A nanobody against an Actinomycetaceae VapC toxin

The target is a VapC family toxin from a type II toxin-antitoxin system in Actinomycetaceae. The nanobody is modelled on a largely helical patch of its surface, which also takes in neighbouring strand and loop residues.

Target sequence: MLLYFDTSAIVKLMRDEAETAALHRFMQSEPNIYFTCDLSRTEIGRVAIRQQLDPAIVAQTVGVFDILTLDTETYNQAASLLHPFLRSLDAIHLASALELGSELDGVVTYDDRMREAAHDCGLQVFSPR

Starting nanobody: EVQLVESGGGVVQPGRSLRLSCAASGFTFSRYNMHWVRQAPGKGLEWIGNITAFGNTAYNPSLKSLVTISRDDSTNTLYLQMNSLRAEDTAIYYCARLLLPLILPRGLDDYWGKGTLVTVSS

The two are predicted to dock like this:
Amino acid sequence: MLLYFDTSAIVKLMRDEAETAALHRFMQSEPNIYFTCDLSRTEIGRVAIRQQLDPAIVAQTVGVFDILTLDTETYNQAASLLHPFLRSLDAIHLASALELGSELDGVVTYDDRMREAAHDCGLQVFSPR
Amino acid sequence: EVQLVESGGGVVQPGRSLRLSCAASGFTFSRYNMHWVRQAPGKGLEWIGNITAFGNTAYNPSLKSLVTISRDDSTNTLYLQMNSLRAEDTAIYYCARLLLPLILPRGLDDYWGKGTLVTVSS
């Protein structure tokens, strides 16, 4: 599968959280390709600083993913999503995921607003528990 | 069965370069992220870097600019280029197929080669 991760899912790979084991089993189920966007570099970096994690965890975590670049088109698409409670960073993630087009098999997220918005866009949504 | 076989290790003089290879079999190599990890004598595992199925690389910040990872999907081969070798680069070098960052608990789907020894010595 070709799967897009937002930061709520990516943090499960930076430290051992309650969902990390379930997410790991999900990732093992078949050969998958994992995407995220450049925003995740910043978000992961901020998490590592706040939690005083080894700086090398940022590089290791980024290495799990192929990274989509953000451009003006991505921001404009994020701004026009018709989900009034979707926050700006989640809207950017969703717009980035939608740029993968028909090849995208689903979104991995644990954020309820992101789950609802992605589902309403016709995307399959995964949140392994 | 998944097999990873490293080669290219040996004794090398400081300041020289060395290229390690890893032959992969038993899985669809082109669909997996691949890693290089090393272990110096008496030390723990140190992640060197990885390369994704799409060819994107990430490196340990302490080793960035000293190493380059590449892959050849037509021959199922992973490469590690190391430059300006120093005595502290003496280690066993492992090829690995990992799903999670090395810092997390290890799962059943980690596959490792037996390693190849690199000794940097004058």

All structures and binding outcomes here are computed, and none has been measured. Numbering is sequential along each chain and follows no antibody scheme. Each variant is made from the running best and compared with it.

In the starting design, CDR2 lies against target Gly63, Asp66, Ile33 and Phe35. CDR3 spreads a mostly hydrophobic stretch across target Leu13, His24, Gln28, Ile57 and Gln60. CDR1 reaches target Pro31 and Val64, and the framework rests on the helix around target Ala59.

Gly107→Arg, in CDR3, is predicted to weaken binding. The glycine only grazes target His24 and Gln28, and the arginine finds no lasting partner. Binder Leu99 and Leu108 pick up contacts with target Met27 and Gln28, respectively, so the contacts do not readily explain the decline.

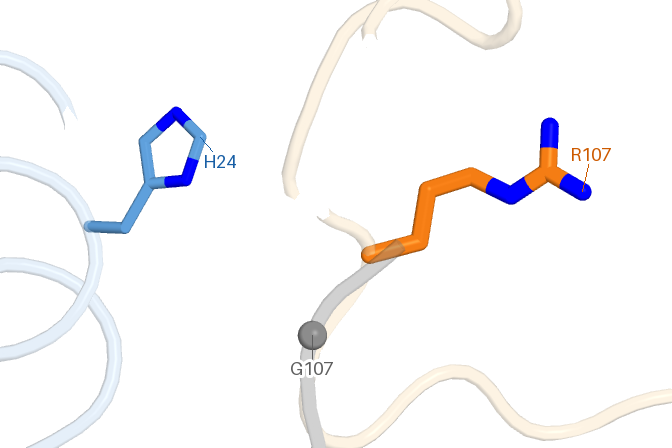
Gly107→Arg beside target His24, with the old side chain in gray, the new one in orange and the target in blue. Only one of the repeated predictions is pictured each time, with dashes for its possible hydrogen bonds; the text goes by what most predictions agree on, which may be fewer bonds.

Per the model, binding after Gly107→Ser moves neither clearly up nor down. The serine settles against target Gln28 and binder Leu104 reaches target His24, but that leucine leaves target Arg15 and Asp16, and binder Pro101 leaves target Ile57. The gains and losses may cancel, and the glycine stays.

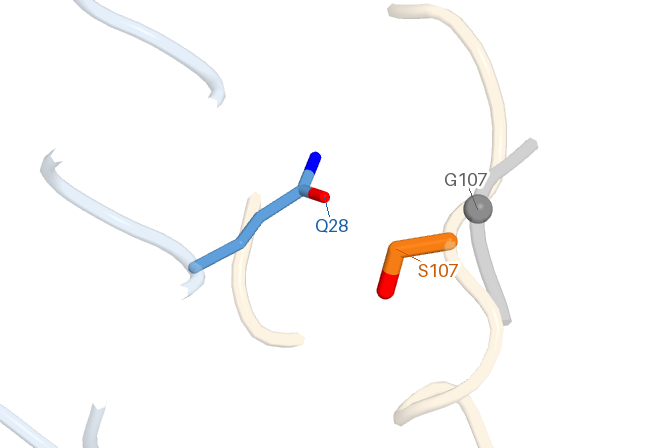
Gly107→Ser beside target Gln28, with the old binder superposed on the new pose.

Thr52→Lys, in CDR2, is likely a major setback. The threonine sits against target Asp66 and hydrogen bonds to it. A lysine could in principle pair with that carboxylate, but the nanobody can no longer be placed reliably, perhaps because the long side chain does not fit.

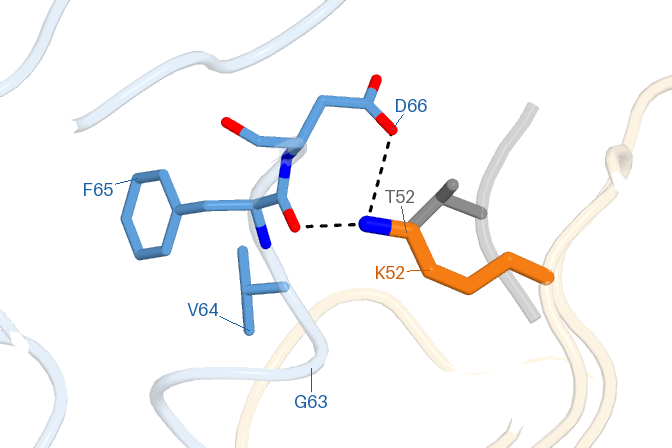
Thr52→Lys with target Gly63, Val64, Phe65 and Asp66.

Asn33→Trp, in CDR1, sharply weakens predicted binding. The asparagine hydrogen bonds to the backbone of target Val64, whereas the tryptophan variant has no trustworthy binding geometry. A position this close to the target's main chain probably lacks room for an indole ring.

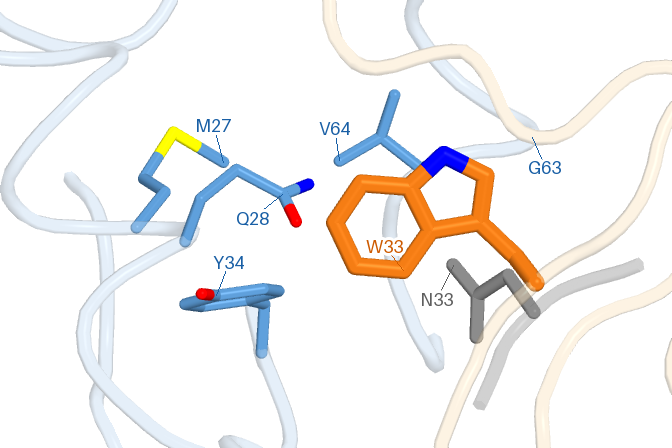
Asn33→Trp with target Met27, Gln28, Tyr34, Gly63 and Val64.

After Thr52→Tyr, modelled binding falls far below that of the running best. Tyrosine keeps a hydroxyl but carries it at the end of a large ring, presumably too far out to reproduce the threonine's bond to target Asp66. The complex is too uncertain for new contacts to be read.

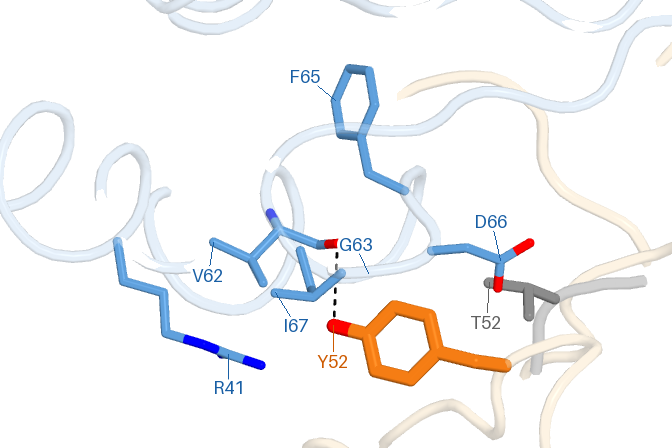
Thr52→Tyr with target Arg41, Gly63, Phe65 and Asp66.

Thr52→Arg is likely a large step backward. The arginine forms a salt bridge with target Asp66 and hydrogen bonds to the backbone of target Gly63 and Phe65. Meanwhile binder Asn33 loses its bond to target Val64, and binder Leu104 leaves target Asp16. Taken with lysine and tyrosine, this suggests that compactness matters more here than complementary charge. The starting design remains the running best.

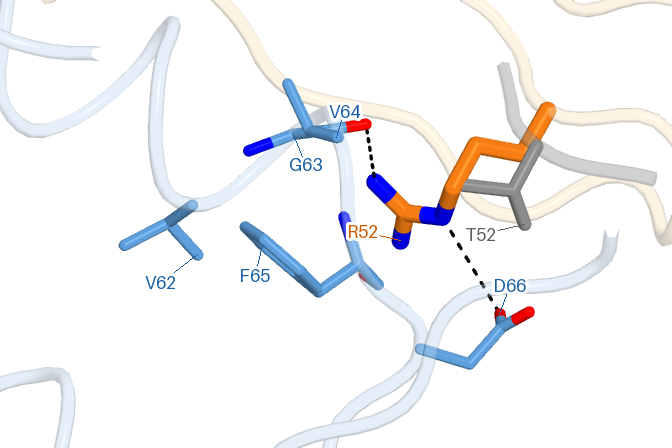
Thr52→Arg along the target segment from Val62 to Asp66.

Ile103→Val, in CDR3, improves predicted binding. Valine is one carbon smaller and keeps the contact with target Ile57, while binder Leu99 gains target Met27 and binder Leu104 gains target Thr20. The benefit may come from how the surrounding loop settles. Val103 is carried forward.

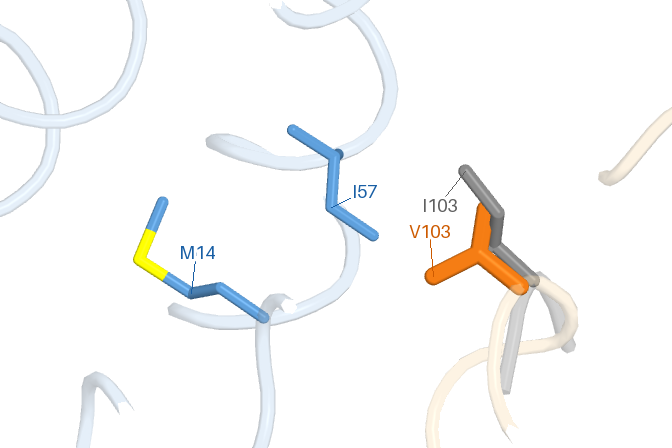
Ile103→Val with target Met14 and Ile57.

Computed binding after Pro105→Glu, also in CDR3, stays about level. The proline lies against target Asp16, the glutamate holds no consistent contact, and binder Leu104 comes away from target Arg15, Asp16 and Thr20. A new hydrogen bond from the backbone of binder Phe54 to target Asp66 may compensate. The proline is retained.

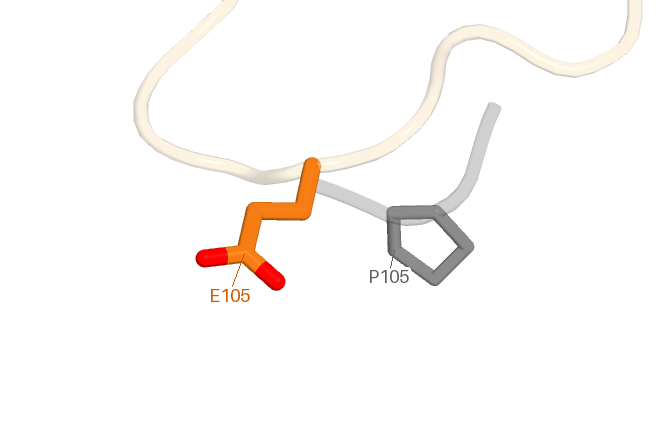
Pro105→Glu, with the old binder superposed on the new pose and no target residue near enough to draw.

Asn50→Glu, in CDR2, is likely a severe setback. The glutamate still touches target Gly63 but lacks the asparagine's hydrogen bond to its backbone, and binder Thr52 and Asn56 both lose their bonds to target Asp66. A plausible reading is that a carboxylate cannot replace the amide as a donor and is unwelcome near the target's aspartate.

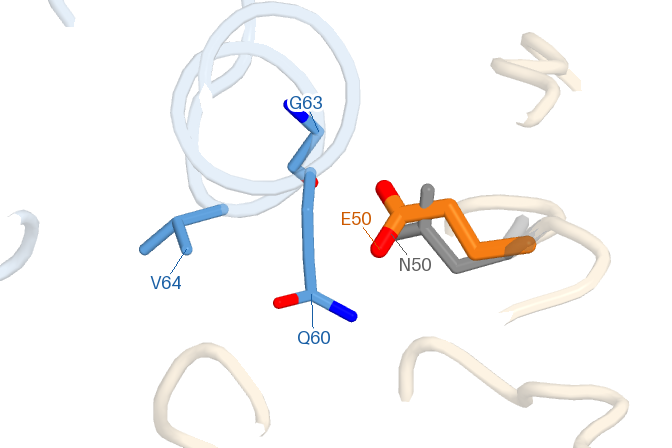
Asn50→Glu with target Gln60, Gly63 and Val64.

Leu99→Tyr, in CDR3, is expected to weaken binding greatly. The leucine lies on target Met27 and Gln28, and the tyrosine exchanges the methionine for target Pro31. Binder Asp109 loses a hydrogen bond to target His24, and binder Leu104 loses target Asp16 and Thr20, which suggests that the larger ring disturbs the seating of the whole loop.

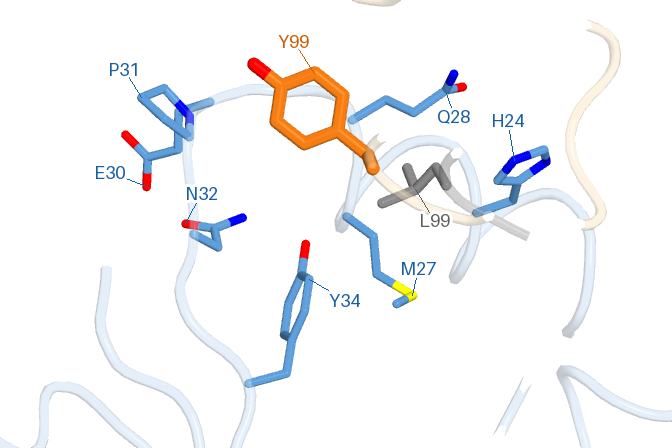
Leu99→Tyr with target His24, Met27, Gln28, Pro31 and Tyr34.

Per the model, Leu100→Gln at the next position moves binding downward. The leucine contacts target His24 and Met27, while the glutamine keeps the histidine and turns to target Gln28. Binder Leu99 also leaves the methionine, and binder Leu104 leaves target Leu13 and Arg15. Despite some gains elsewhere, a polar amide seems a poorer cover for this partly hydrophobic surface.

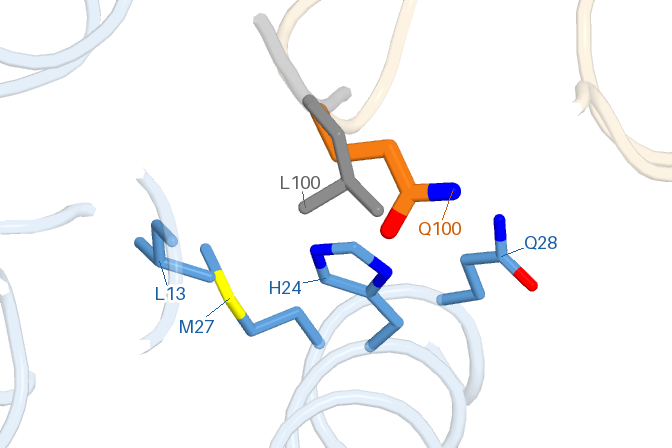
Leu100→Gln with target Leu13, His24, Met27 and Gln28.

Ala58→Lys, in CDR2, is likely a heavy loss. The alanine just brushes target Ala59 and Gly63. The lysine makes fuller contact with both and with target Val62, but brings its positive charge close to target Arg41. That repulsion probably outweighs the added packing, and the alanine stays.

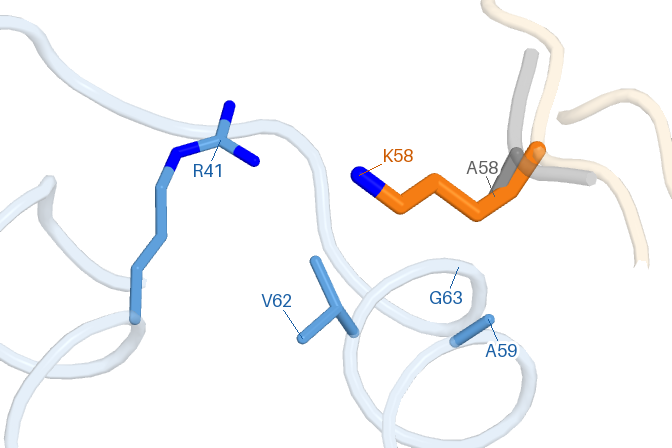
Ala58→Lys with target Arg41, Ala59, Val62 and Gly63.

Phe54→Leu, in CDR2, strengthens modelled binding. Both side chains lie on target Ile33, Phe35 and Asp66, so an aromatic ring is not needed to reach them. Binder Arg31 adds packing against target Pro31, and binder Pro61 against target Ala59, perhaps because the smaller leucine lets the nanobody sit more snugly. Leu54 joins Val103 in the running best.

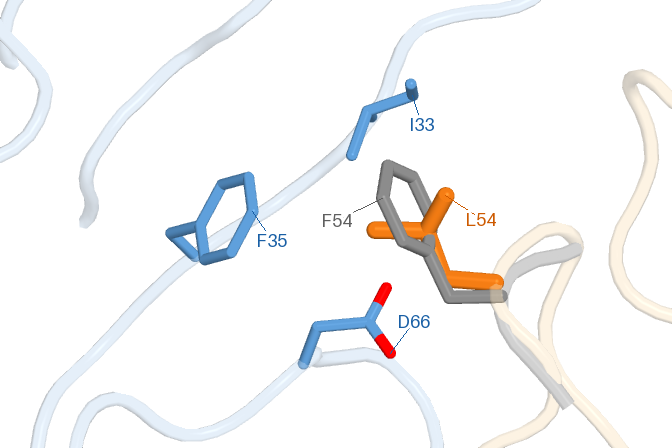
Phe54→Leu with target Ile33, Phe35 and Asp66.

With Pro105→Ser, predicted binding drops relative to the running best. The contact with target Asp16 disappears, as do the bond from binder Asn33 to target Val64 and some packing on target Pro31 and Ala56, although CDR3 gains contacts with target Gln28 and Gln60. Glutamate gave up the same aspartate contact in an earlier background without a clear cost, so the more distant losses may be responsible.

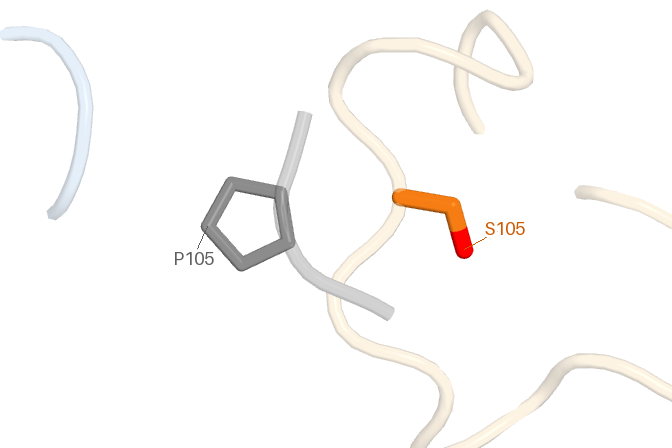
Pro105→Ser, with the old binder superposed on the new pose and no target residue near enough to draw.

Val103→Phe is likely an improvement. Where the valine touches only target Ile57, the phenylalanine spans target Leu13, Ile57 and Gln60, and its backbone hydrogen bonds to that glutamine. The neighbouring CDR3 leucines rearrange their contacts, and binder Asn33 loses its bond to target Val64. Since valine outdid the larger isoleucine, the ring's shape and reach probably matter more than bulk alone. Phe103 is carried forward.

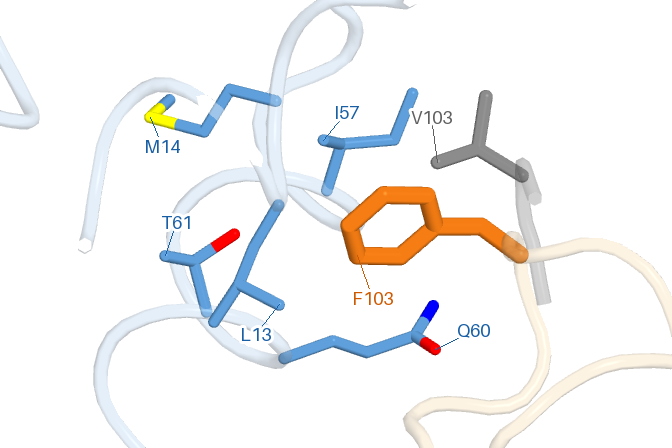
Val103→Phe with target Leu13, Met14, Ile57, Gln60 and Thr61.

Asn33→Gly has no appreciable effect on computed binding. In this background the asparagine only skims target Val64, and the glycine makes no persistent contact. With the hydrogen bond already gone, there seems to be little left to lose. The running best keeps its asparagine.

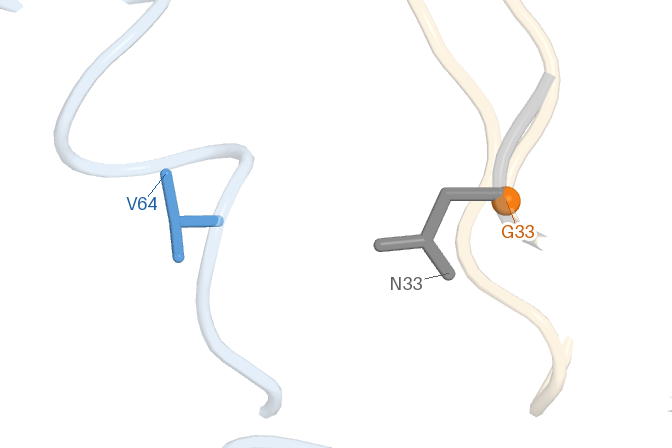
Asn33→Gly beside target Val64.

Per the model, binding after Pro101→Ser, in CDR3, moves steeply downward. The proline rests on target Val64, whereas the serine lies against target Gln60. Binder Leu99, Leu100 and Pro61 lose target Pro31, Gln28 and Ala56, respectively. The proline ring may supply both a hydrophobic contact and a backbone restraint that holds the loop in shape, and it is retained.

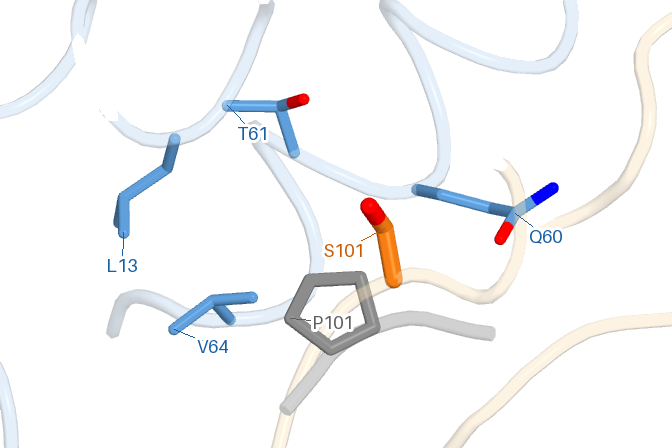
Pro101→Ser with target Leu13, Gln60, Thr61 and Val64.

The best design overall is Phe54→Leu/Ile103→Phe relative to the start. It is predicted to bind far better than the starting nanobody, and its interface is modelled with confidence.

Final nanobody: EVQLVESGGGVVQPGRSLRLSCAASGFTFSRYNMHWVRQAPGKGLEWIGNITALGNTAYNPSLKSLVTISRDDSTNTLYLQMNSLRAEDTAIYYCARLLLPLFLPRGLDDYWGKGTLVTVSS

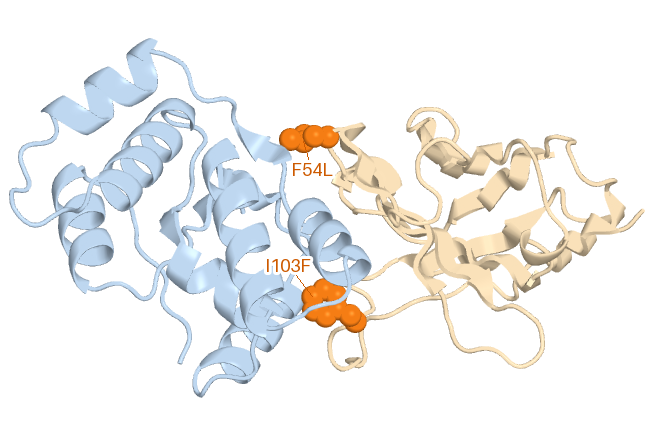
The whole final complex, with the target in pale blue, the nanobody in pale orange and its Leu54 and Phe103 side chains as orange spheres.

Around target Gly63 and Asp66, the predictions favor compact, neutral hydrogen bonding groups, supplied by binder Asn50, Thr52 and Asn56. Beside them, they prefer leucine to phenylalanine at binder position 54, over target Ile33 and Phe35. The binder's framework Trp47 and Pro61 add contact around target Ala59, though these two and Asn56 were not varied.

In CDR3, they favor a hydrophobic loop with a well-defined shape. Binder Leu99 and Leu100 cover target His24, Met27, Gln28 and Pro31, and binder Pro101 sits on target Val64. Binder Phe103 bridges target Leu13, Ile57 and Gln60, with binder Leu104 alongside on target Leu13 and His24. The backbone of binder Leu102 and Phe103 anchors this stretch to target Gln60.

The binder changes they most disfavor are long or bulky side chains at position 52, even with a salt bridge on offer, along with tryptophan at 33, glutamate at 50, lysine at 58 near target Arg41, tyrosine at 99 and serine at 101. Glutamine at 100, serine at 105 and arginine at 107 carry smaller predicted costs, while glycine at 33, glutamate at 105 and serine at 107 are tolerated in the backgrounds tried but bring no clear gain.